# Substitutions in a minibinder against DnrO

The target was the DnrO protein from Terasakiella. Its site was mostly helical, with hydrophobic side chains bordered by acidic and other polar groups.

Target sequence: MRIYPMFTKTKIASALLAAGLFFGVTNLSFAADHHSHGEQTMVEAKLNAGQKWKGDKHLRKSMGAIRTSINTRLGEIHENRLPSDEYKKLANEIQTQIDYMVENCNLPEAEDEQLHIILNPIFEGVSEMETGKNERAGAVKVVKVYNAYGKYFEDSNWAPLGK

Starting minibinder, 66 residues in three helices: SREELARRYEEELARQLQFFVDRGTMTAEEREGLLAEFRRLAAEGAPPPPFWRFVRDTLRELRAAA

Computed backbone of the complex, before any changes:
């Protein structure tokens, strides 16, 4: 625990000192009844005073890779003819990008919180595709996550999926 | 209340970390270490930390200590 004391203290201290987390935690409690698919309460995403959040290059890279993985298969998903082994490959490709985001994204606190809100359904979607349980619905969750991402974060390569 | 909000955040965190464990990209021991660190911060009255930064930094520390 002492290997990164300066960076860890700085990052933790910023989170600890942010009075805004009190407001954010309160908002989480009150916004819990959003129409989530997992019967779980969700806080709704917000813009940055009417503007999209900046993001970072790692976020854009990972979301671009997720887009490519889905888009390559989207026709067969829509036609309900994508094989189960392809859903598992898609799930693995997306999980790789989630792992990349955990390791590499370094977003300001407010953006980190918004990204977490927006990406929340992706975990269940990946699990549904990997296990073969509700595979198509799982892919639809990821499509919805990707489409929401571009409404809240700046990404010049973003274009909606599933028109 | 602050305690209720921290409890709800911990429940969500535990569920989300379980997805990483199920995928094999985090161990169950690492998940418990992250939850323990969150509980320590909450017991000190700290607000919930930003998710991606918290997971990244704490996981790195746990792995460096292992």
């Amino acid at each position: 625990m002492r290997i990164y004391p300066m960076f860890t203290k700085t990052k933790i201290a910023s989170a600890l000192l942010a009075a805004g987390l009190f407001f954010g935690v309160t908002n989480l409690s009150f916004a819990a009844d959003h129409h989530s698919h997992g019967e779980q309460t969700m806080v709704e995403a917000k813009l940055n005073a009417g503007q999209k959040w900046k993001g970072d290059k790692h976020l854009r890279k990972s979301m671009g890779a997720i887009r490519t993985s889905i888009n390559t298969r989207l026709g067969e998903i829509h036609e309900n003819r994508l094989p189960s082994d392809e859903y598992k490959k898609l799930a693995n490709e997306i999980q790789t990008q989630i792992d990349y985001m955990v390791e590499n994204c370094n977003l300001p606190e407010a953006e980190d919180e918004q990204l977490h809100i927006i990406l929340n359904p992706i975990f269940e979607g990946v699990s549904e595709m990997e296990t073969g349980k509700n595979e198509r619905a799982g892919a639809v969750k990821v499509v919805k996550v990707y489409n929401a991402y571009g409404k809240y974060f700046e990404d010049s390569n973003w274009a909606p999926l599933g028109k | 209340s602050r305690e209720e909000l921290a409890r709800r955040y911990e429940e969500e965190l535990a569920r989300q970390l379980q997805f990483f464990v199920d995928r094999g990209t985090m161990t169950a021991e690492e998940r418990e270490g992250l939850l323990a660190e969150f509980r320590r911060l909450a017991a000190e009255g700290a607000p919930p930390p930003p998710f991606w930064r918290f997971v990244r930094d704490t996981l790195r520390e746990l792995r460096a200590a292992a």

Structures and binding effects alike were computed, so they are plausible estimates rather than measurements. Each variant was made from the parent sequence, the best design so far, and its substitutions were kept only if it ranked higher.

## Variant 1

F20I shortened a helix 1 side chain lying against target Ile98, Val102 and Phe123, while E37L and A46S changed positions without steady contacts. With these substitutions, predicted affinity slipped. No reliable pose emerged, but isoleucine may have covered that hydrophobic patch less well.

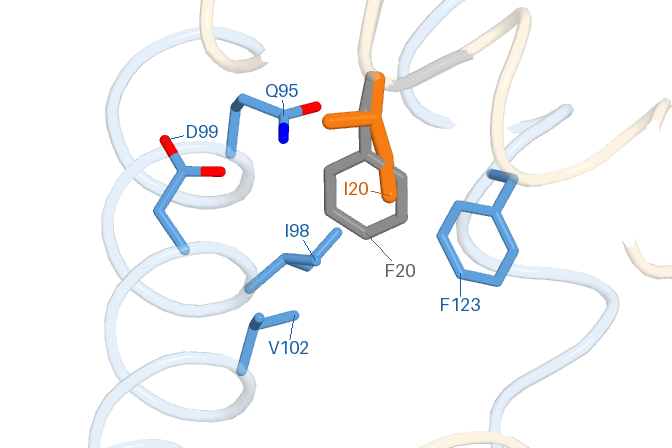
F20I overlaid on the parent pose, with the old side chain gray, the new one orange, and target residues including Ile98, Val102 and Phe123 blue. Only one of the repeated predictions is pictured each time, with dashes for its possible hydrogen bonds; only those that persist from model to model count as bonds in the text.

## Variant 2

F20I returned with E12I, which replaced a glutamate grazing target His116 and Asn120. This variant was a worse predicted binder than the parent sequence. Its placement was uncertain, though the shared substitution cast suspicion on losing the ring.

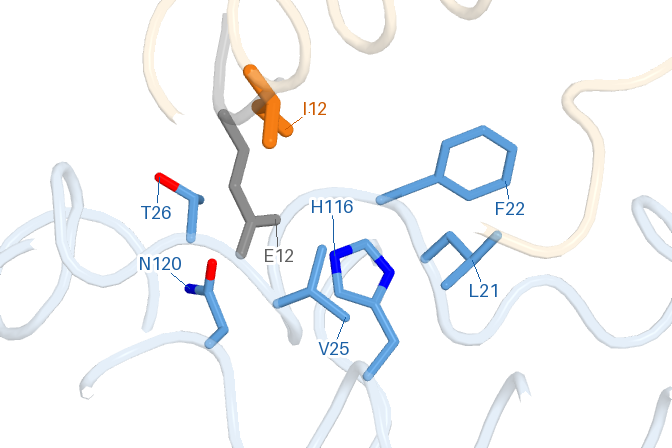
E12I, with target Phe22, Val25, His116 and Asn120.

## Variant 3

L5A trimmed a contact with target Val25, and F19P removed a ring from target Phe123, Glu124 and Ser127. W52N replaced a helix 3 tryptophan nestled among target Met101, Val102, Leu115, His116 and Leu119. Together they were predicted to be detrimental. No dependable pose resulted, perhaps because hydrophobic surface was lost and proline strained helix 1.

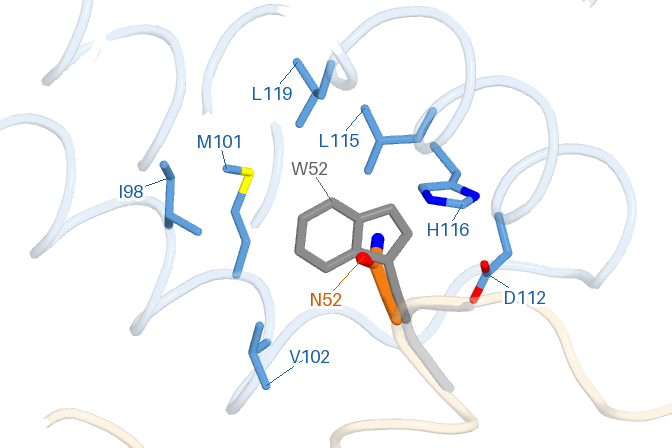
W52N overlaid on the parent pose, with target Val102, Leu115 and Leu119.

## Variant 4

L5E put a charge where leucine had met target Val25. Q16E changed a glutamine that hydrogen-bonded to target His116 and Asn120 and touched Phe123. Predicted affinity climbed sharply, and this became the parent sequence.

Binder Glu16 kept the glutamine's partners, whereas Glu5 had no steady contact. The pose shifted, bringing binder Arg8 against target Gln40 and letting binder Glu12 hydrogen-bond to target Asn120. That reseating may explain the gain, which neither substitution could claim alone.

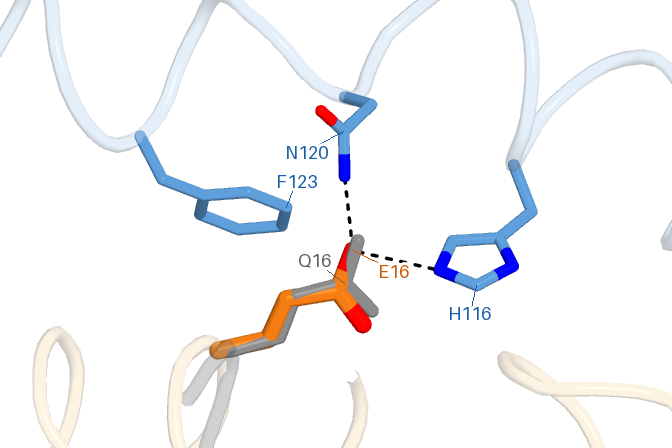
Q16E, with target His116, Asn120 and Phe123.

## Variant 5

E12S shortened the glutamate bonded to target Asn120, and T25Y enlarged a loop threonine hydrogen-bonded to target Asp99. The variant was modelled as a far worse binder, with no settled pose. Serine may have been too short, and tyrosine too bulky, to preserve those bonds.

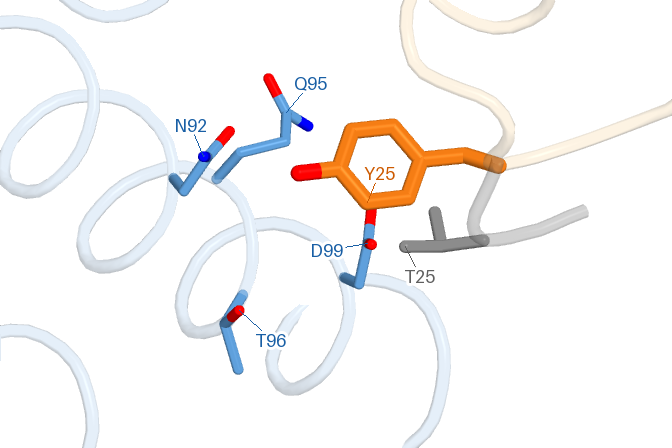
T25Y, with target Gln95 and Asp99.

## Variant 6

E16M removed the group bonding to target His116 and Asn120, F19P took the ring off target Phe123, and W52E replaced the tryptophan beside target Leu115 and Leu119. The combination was expected to be severely detrimental. The binder could not be placed reliably; burying a carboxylate and interrupting a helix were both plausible costs.

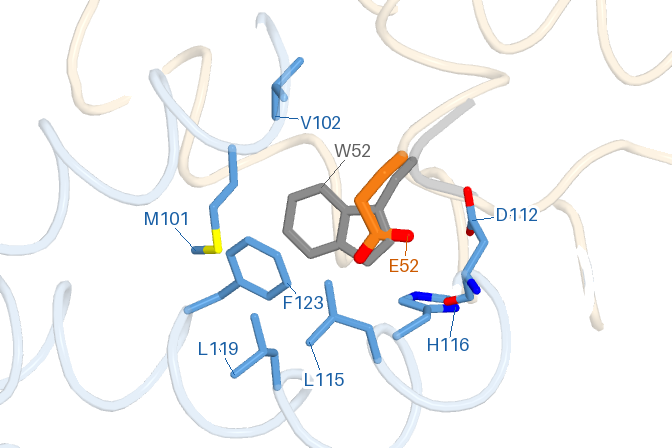
W52E overlaid on the parent pose, with target Val102, Asp112 and Leu119.

## Variant 7

E16S shortened the partner of target His116 and Asn120, F19W enlarged the ring on target Phe123, and T25N altered the contact with target Asp99. Computed affinity fell steeply. Without a trustworthy pose, lost polar reach could not be distinguished from crowding by tryptophan.

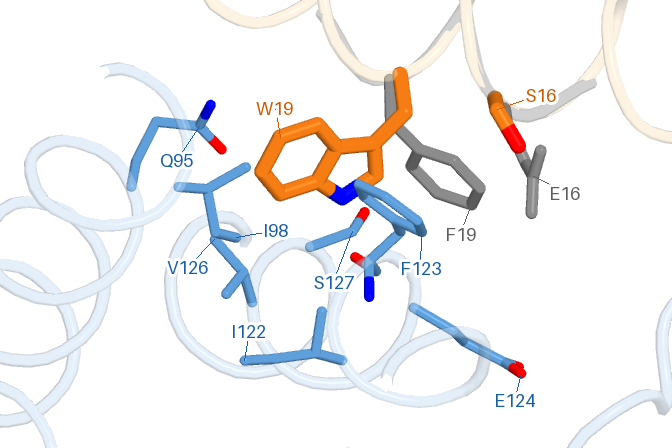
F19W and E16S overlaid on the parent pose, with target Phe123, Glu124 and Ser127.

## Variant 8

E16N changed the glutamate bonded to target His116 and Asn120, R23N shortened an arginine resting on target Gln95, and W52F reduced the ring among target Val102, Leu115 and Leu119. This variant was a better predicted binder and became the parent sequence.

In a shifted pose, binder Asn16 still bonded to both partners. Binder Asn23 hydrogen-bonded to target Gln95 and the Phe123 backbone, and lay against Val126 and Ser127. Binder Phe52 stayed in the hydrophobic pocket, giving up target Ile98 and Met101 but reaching Phe123, while binder Thr25 gained a bond to target Gln95. Smaller side chains may jointly have allowed a closer fit.

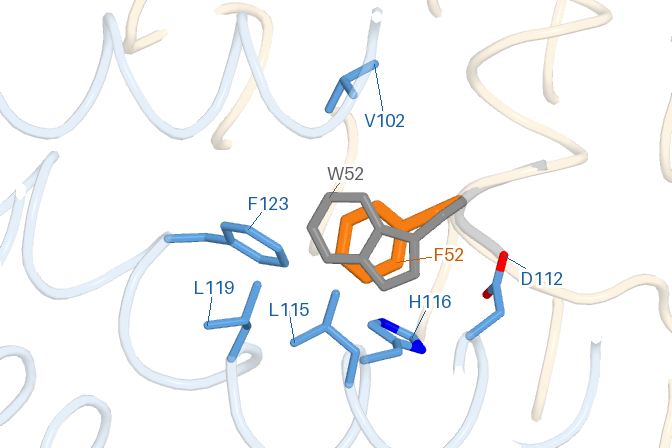
W52F, with the old binder overlaid on the new pose beside target Val102, Leu115, Leu119 and Phe123.

## Variant 9

E29Y replaced a helix 2 glutamate brushing target Met1, and P48L replaced a loop proline lying on target Phe22. The pair was predicted to be strongly detrimental. The binder adopted a different pose in which neither new residue held a contact. The proline's rigidity may have helped position helix 3.

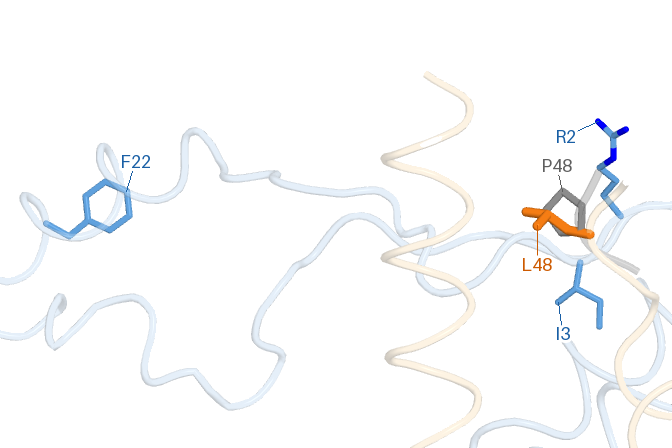
P48L, with target Arg2, Ile3 and Phe22.

## Variant 10

F19I exchanged the ring on target Phe123, Glu124 and Ser127 for a branched chain; E32P changed a helix 2 position without steady contacts. Predicted affinity dropped sharply. Neither new residue engaged the target, the pose shifted, and binder Asn23 lost its hydrogen bonds. Either the missing ring or a proline-distorted helix could have been responsible.

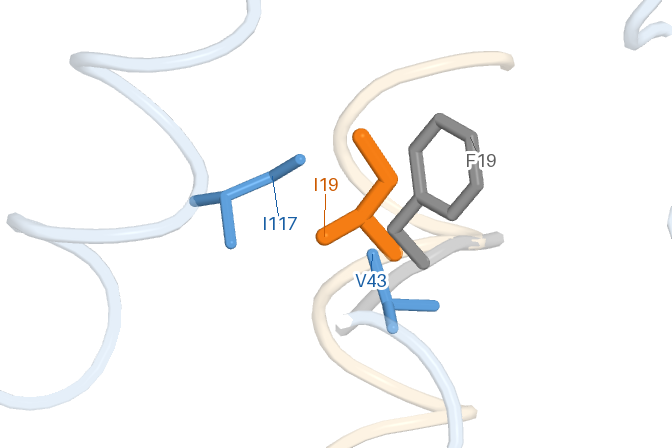
F19I, with the old binder overlaid on the new pose beside target Val43 and Ile117.

## Variant 11

R40Q and P47T altered residues skimming target Thr10 and Ala15, respectively. F51Y added a hydroxyl to a ring against target His116 and Phe123. The result was a much poorer predicted binder of uncertain placement. The hydroxyl may have fitted badly, or the loop may have loosened.

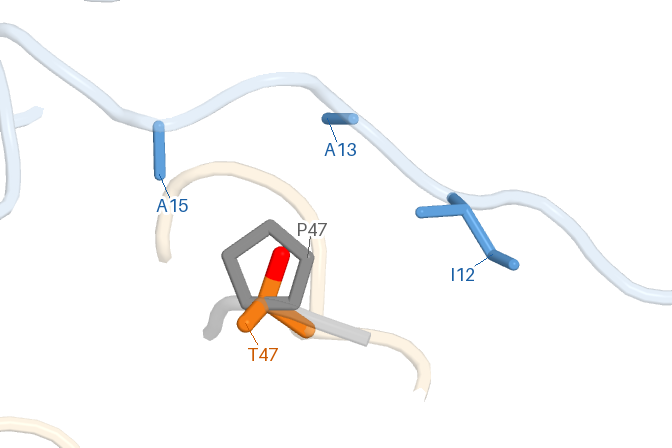
P47T overlaid on the parent pose, with target Ile12, Ala13 and Ala15.

## Variant 12

E12D shortened a partner of target Asn120, E37I changed a noncontacting position, and F52R replaced the ring beside target Leu115 and Leu119. These were expected to harm binding greatly. No clear pose emerged; arginine's charge probably suited the hydrophobic pocket poorly.

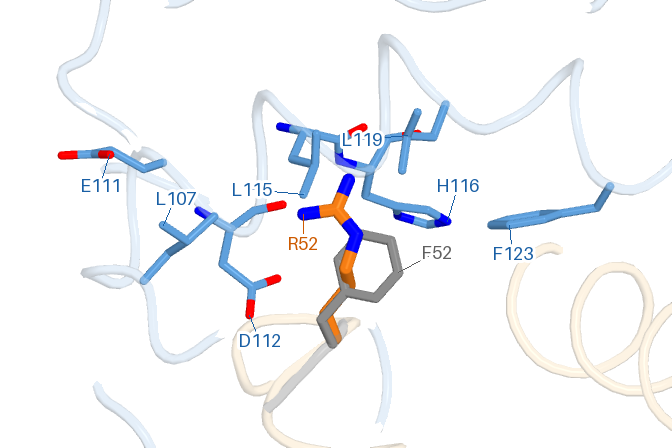
F52R overlaid on the parent pose, with target Asp112, Leu115 and Leu119.

## Variant 13

F19E replaced the ring on target Phe123 and Glu124, R53K changed an arginine bonded to target Glu109 and the Leu107 backbone, and L62F lay off the interface. Modelled affinity plunged, leaving no reliable pose. Lost packing and repulsion from target Glu124 were possible causes.

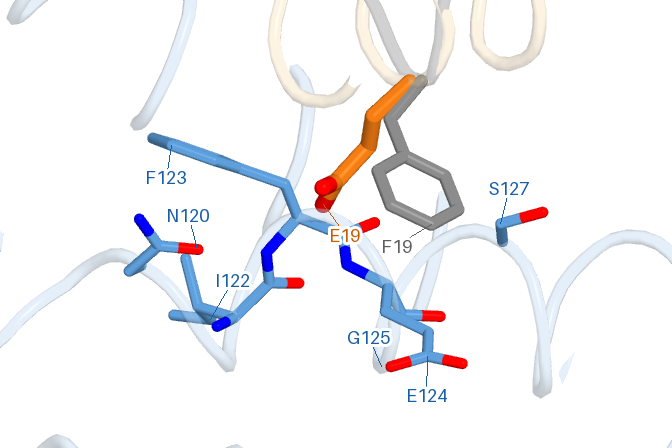
F19E overlaid on the parent pose, with target Phe123, Glu124 and Ser127.

## Variant 14

E5A and P48E changed residues resting on target Phe22, while F51S removed the ring from target His116 and Phe123. This was a far weaker predicted binder than the parent sequence. Its pose was unresolved, but polar replacements at 48 and 51 plausibly sacrificed packing.

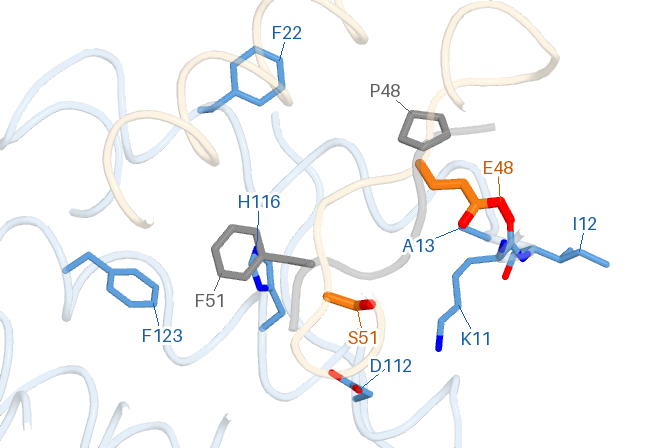
F51S and P48E, with target Phe22, His116 and Phe123.

## Variant 15

E5F and F19W enlarged residues touching target Phe22 and Phe123, respectively, and F52S removed the ring beside target Leu115. The set was predicted to be highly detrimental, and gave no credible pose. Added bulk elsewhere apparently could not compensate for an underfilled pocket.

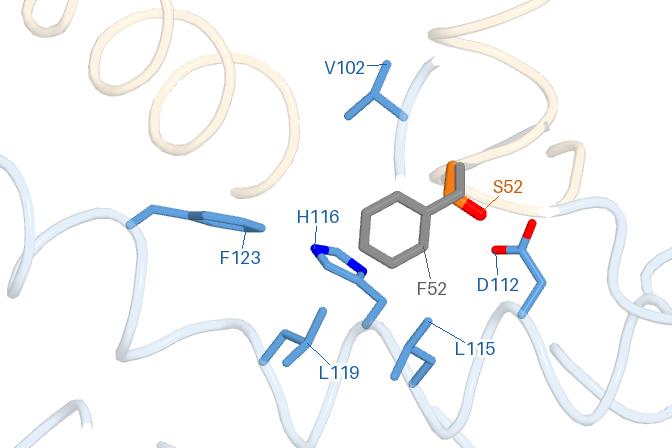
F52S overlaid on the parent pose, with target Val102, Leu115 and Leu119.

## Variant 16

F51I and F52S replaced both helix 3 rings against target His116 and Phe123, and E61D shortened a glutamate salt-bridged to target Lys11. Predicted affinity declined. In a different pose, binder Ile51 had no steady contact and Asp61 only grazed target Pro5. Binder Ser52 touched target Phe123 and hydrogen-bonded to Gln95 and Asp99, seemingly an inadequate exchange for aromatic packing.

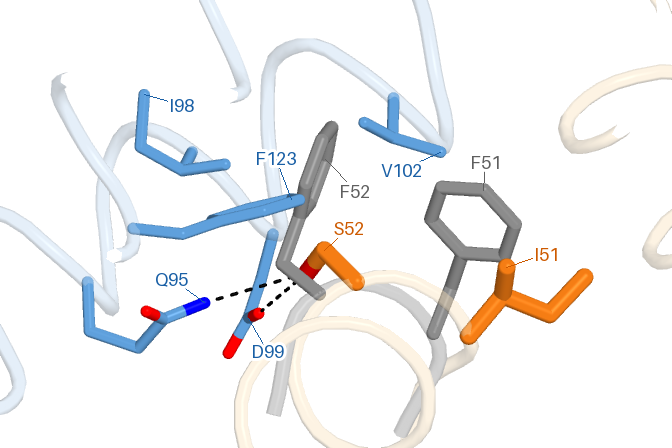
F52S and F51I, with the old binder overlaid on the new pose beside target Gln95, Asp99 and Phe123.

## Variant 17

F19P and F52D removed rings that met target Phe123 from separate helices. The variant was computed to be a far worse binder and could not be placed confidently. Proline may have disrupted helix 1, while aspartate would have brought like charge near target Asp112.

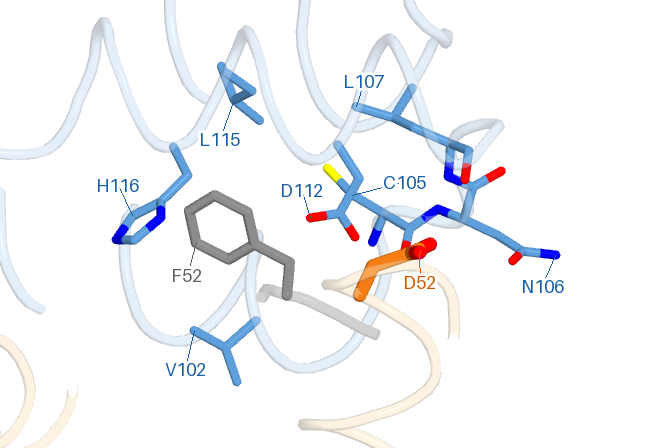
F52D overlaid on the parent pose, with target Val102, Asp112 and Leu115.

## Variant 18

E29K reversed a charge near target Met1, and F51N replaced the ring on target His116 and Phe123. The predicted effect was strongly detrimental. No firm pose emerged; a small amide presumably could not supply the ring's packing.

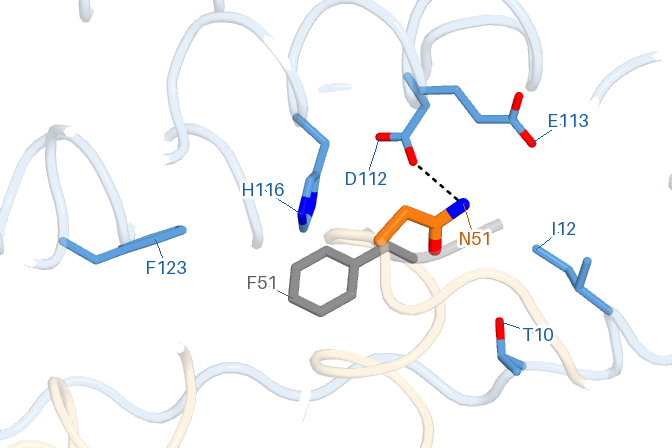
F51N, with target Asp112, His116 and Phe123.

## Variant 19

E5L restored the original leucine where glutamate touched target Phe22, and F51L made the contact with target His116 and Phe123 aliphatic. Predicted affinity fell heavily, with no dependable pose. Position 51 may have needed a flat ring, although the reversion could also have contributed.

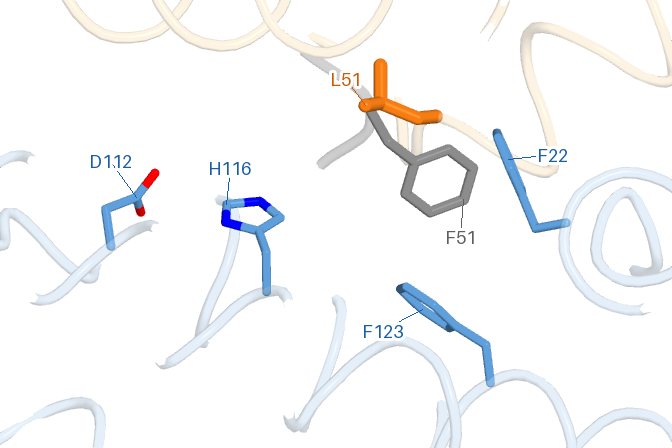
F51L, with target Phe22, His116 and Phe123.

## What the predictions favored

The best design was variant 8, predicted to bind far better than the start and carrying L5E, Q16N, R23N and W52F relative to it.

Final sequence: SREEEARRYEEELARNLQFFVDNGTMTAEEREGLLAEFRRLAAEGAPPPPFFRFVRDTLRELRAAA

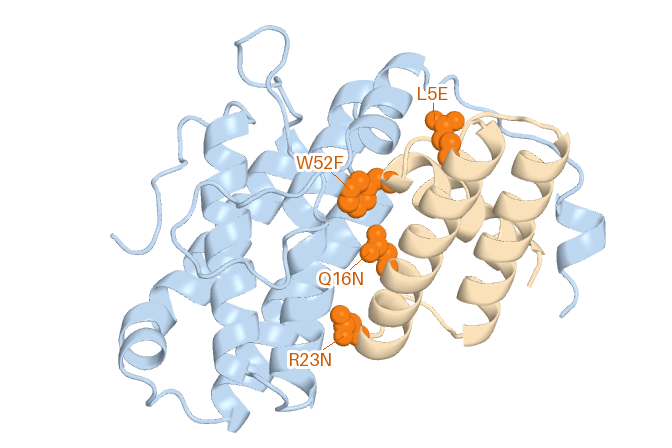
The final complex, with the target pale blue, the binder pale orange and side chains differing from the start as orange spheres.

Every variant combined substitutions, so individual preferences remain inferences. The predictions favored phenylalanines at binder positions 19, 20, 51 and 52, gathered around target Phe123, with 52 reaching target Val102, Leu115 and Leu119. Tryptophan also fitted at 52.

Around that core they favored hydrogen-bonding side chains: binder Glu12 and Asn16 toward target His116 and Asn120, and binder Asn23 and Thr25 toward target Gln95 and Asp99. The backbone at the start of helix 3 bonded to target Asp112, while binder Arg53, Arg56 and Arg60 engaged the target's backbone between Glu103 and Leu107. Binder Glu5 and Pro48 rested on target Phe22.

The predictions disfavored variants that replaced the core rings with aliphatic, polar or charged side chains, enlarged those at 19 or 51, put proline into helices, or removed it from the loop before helix 3.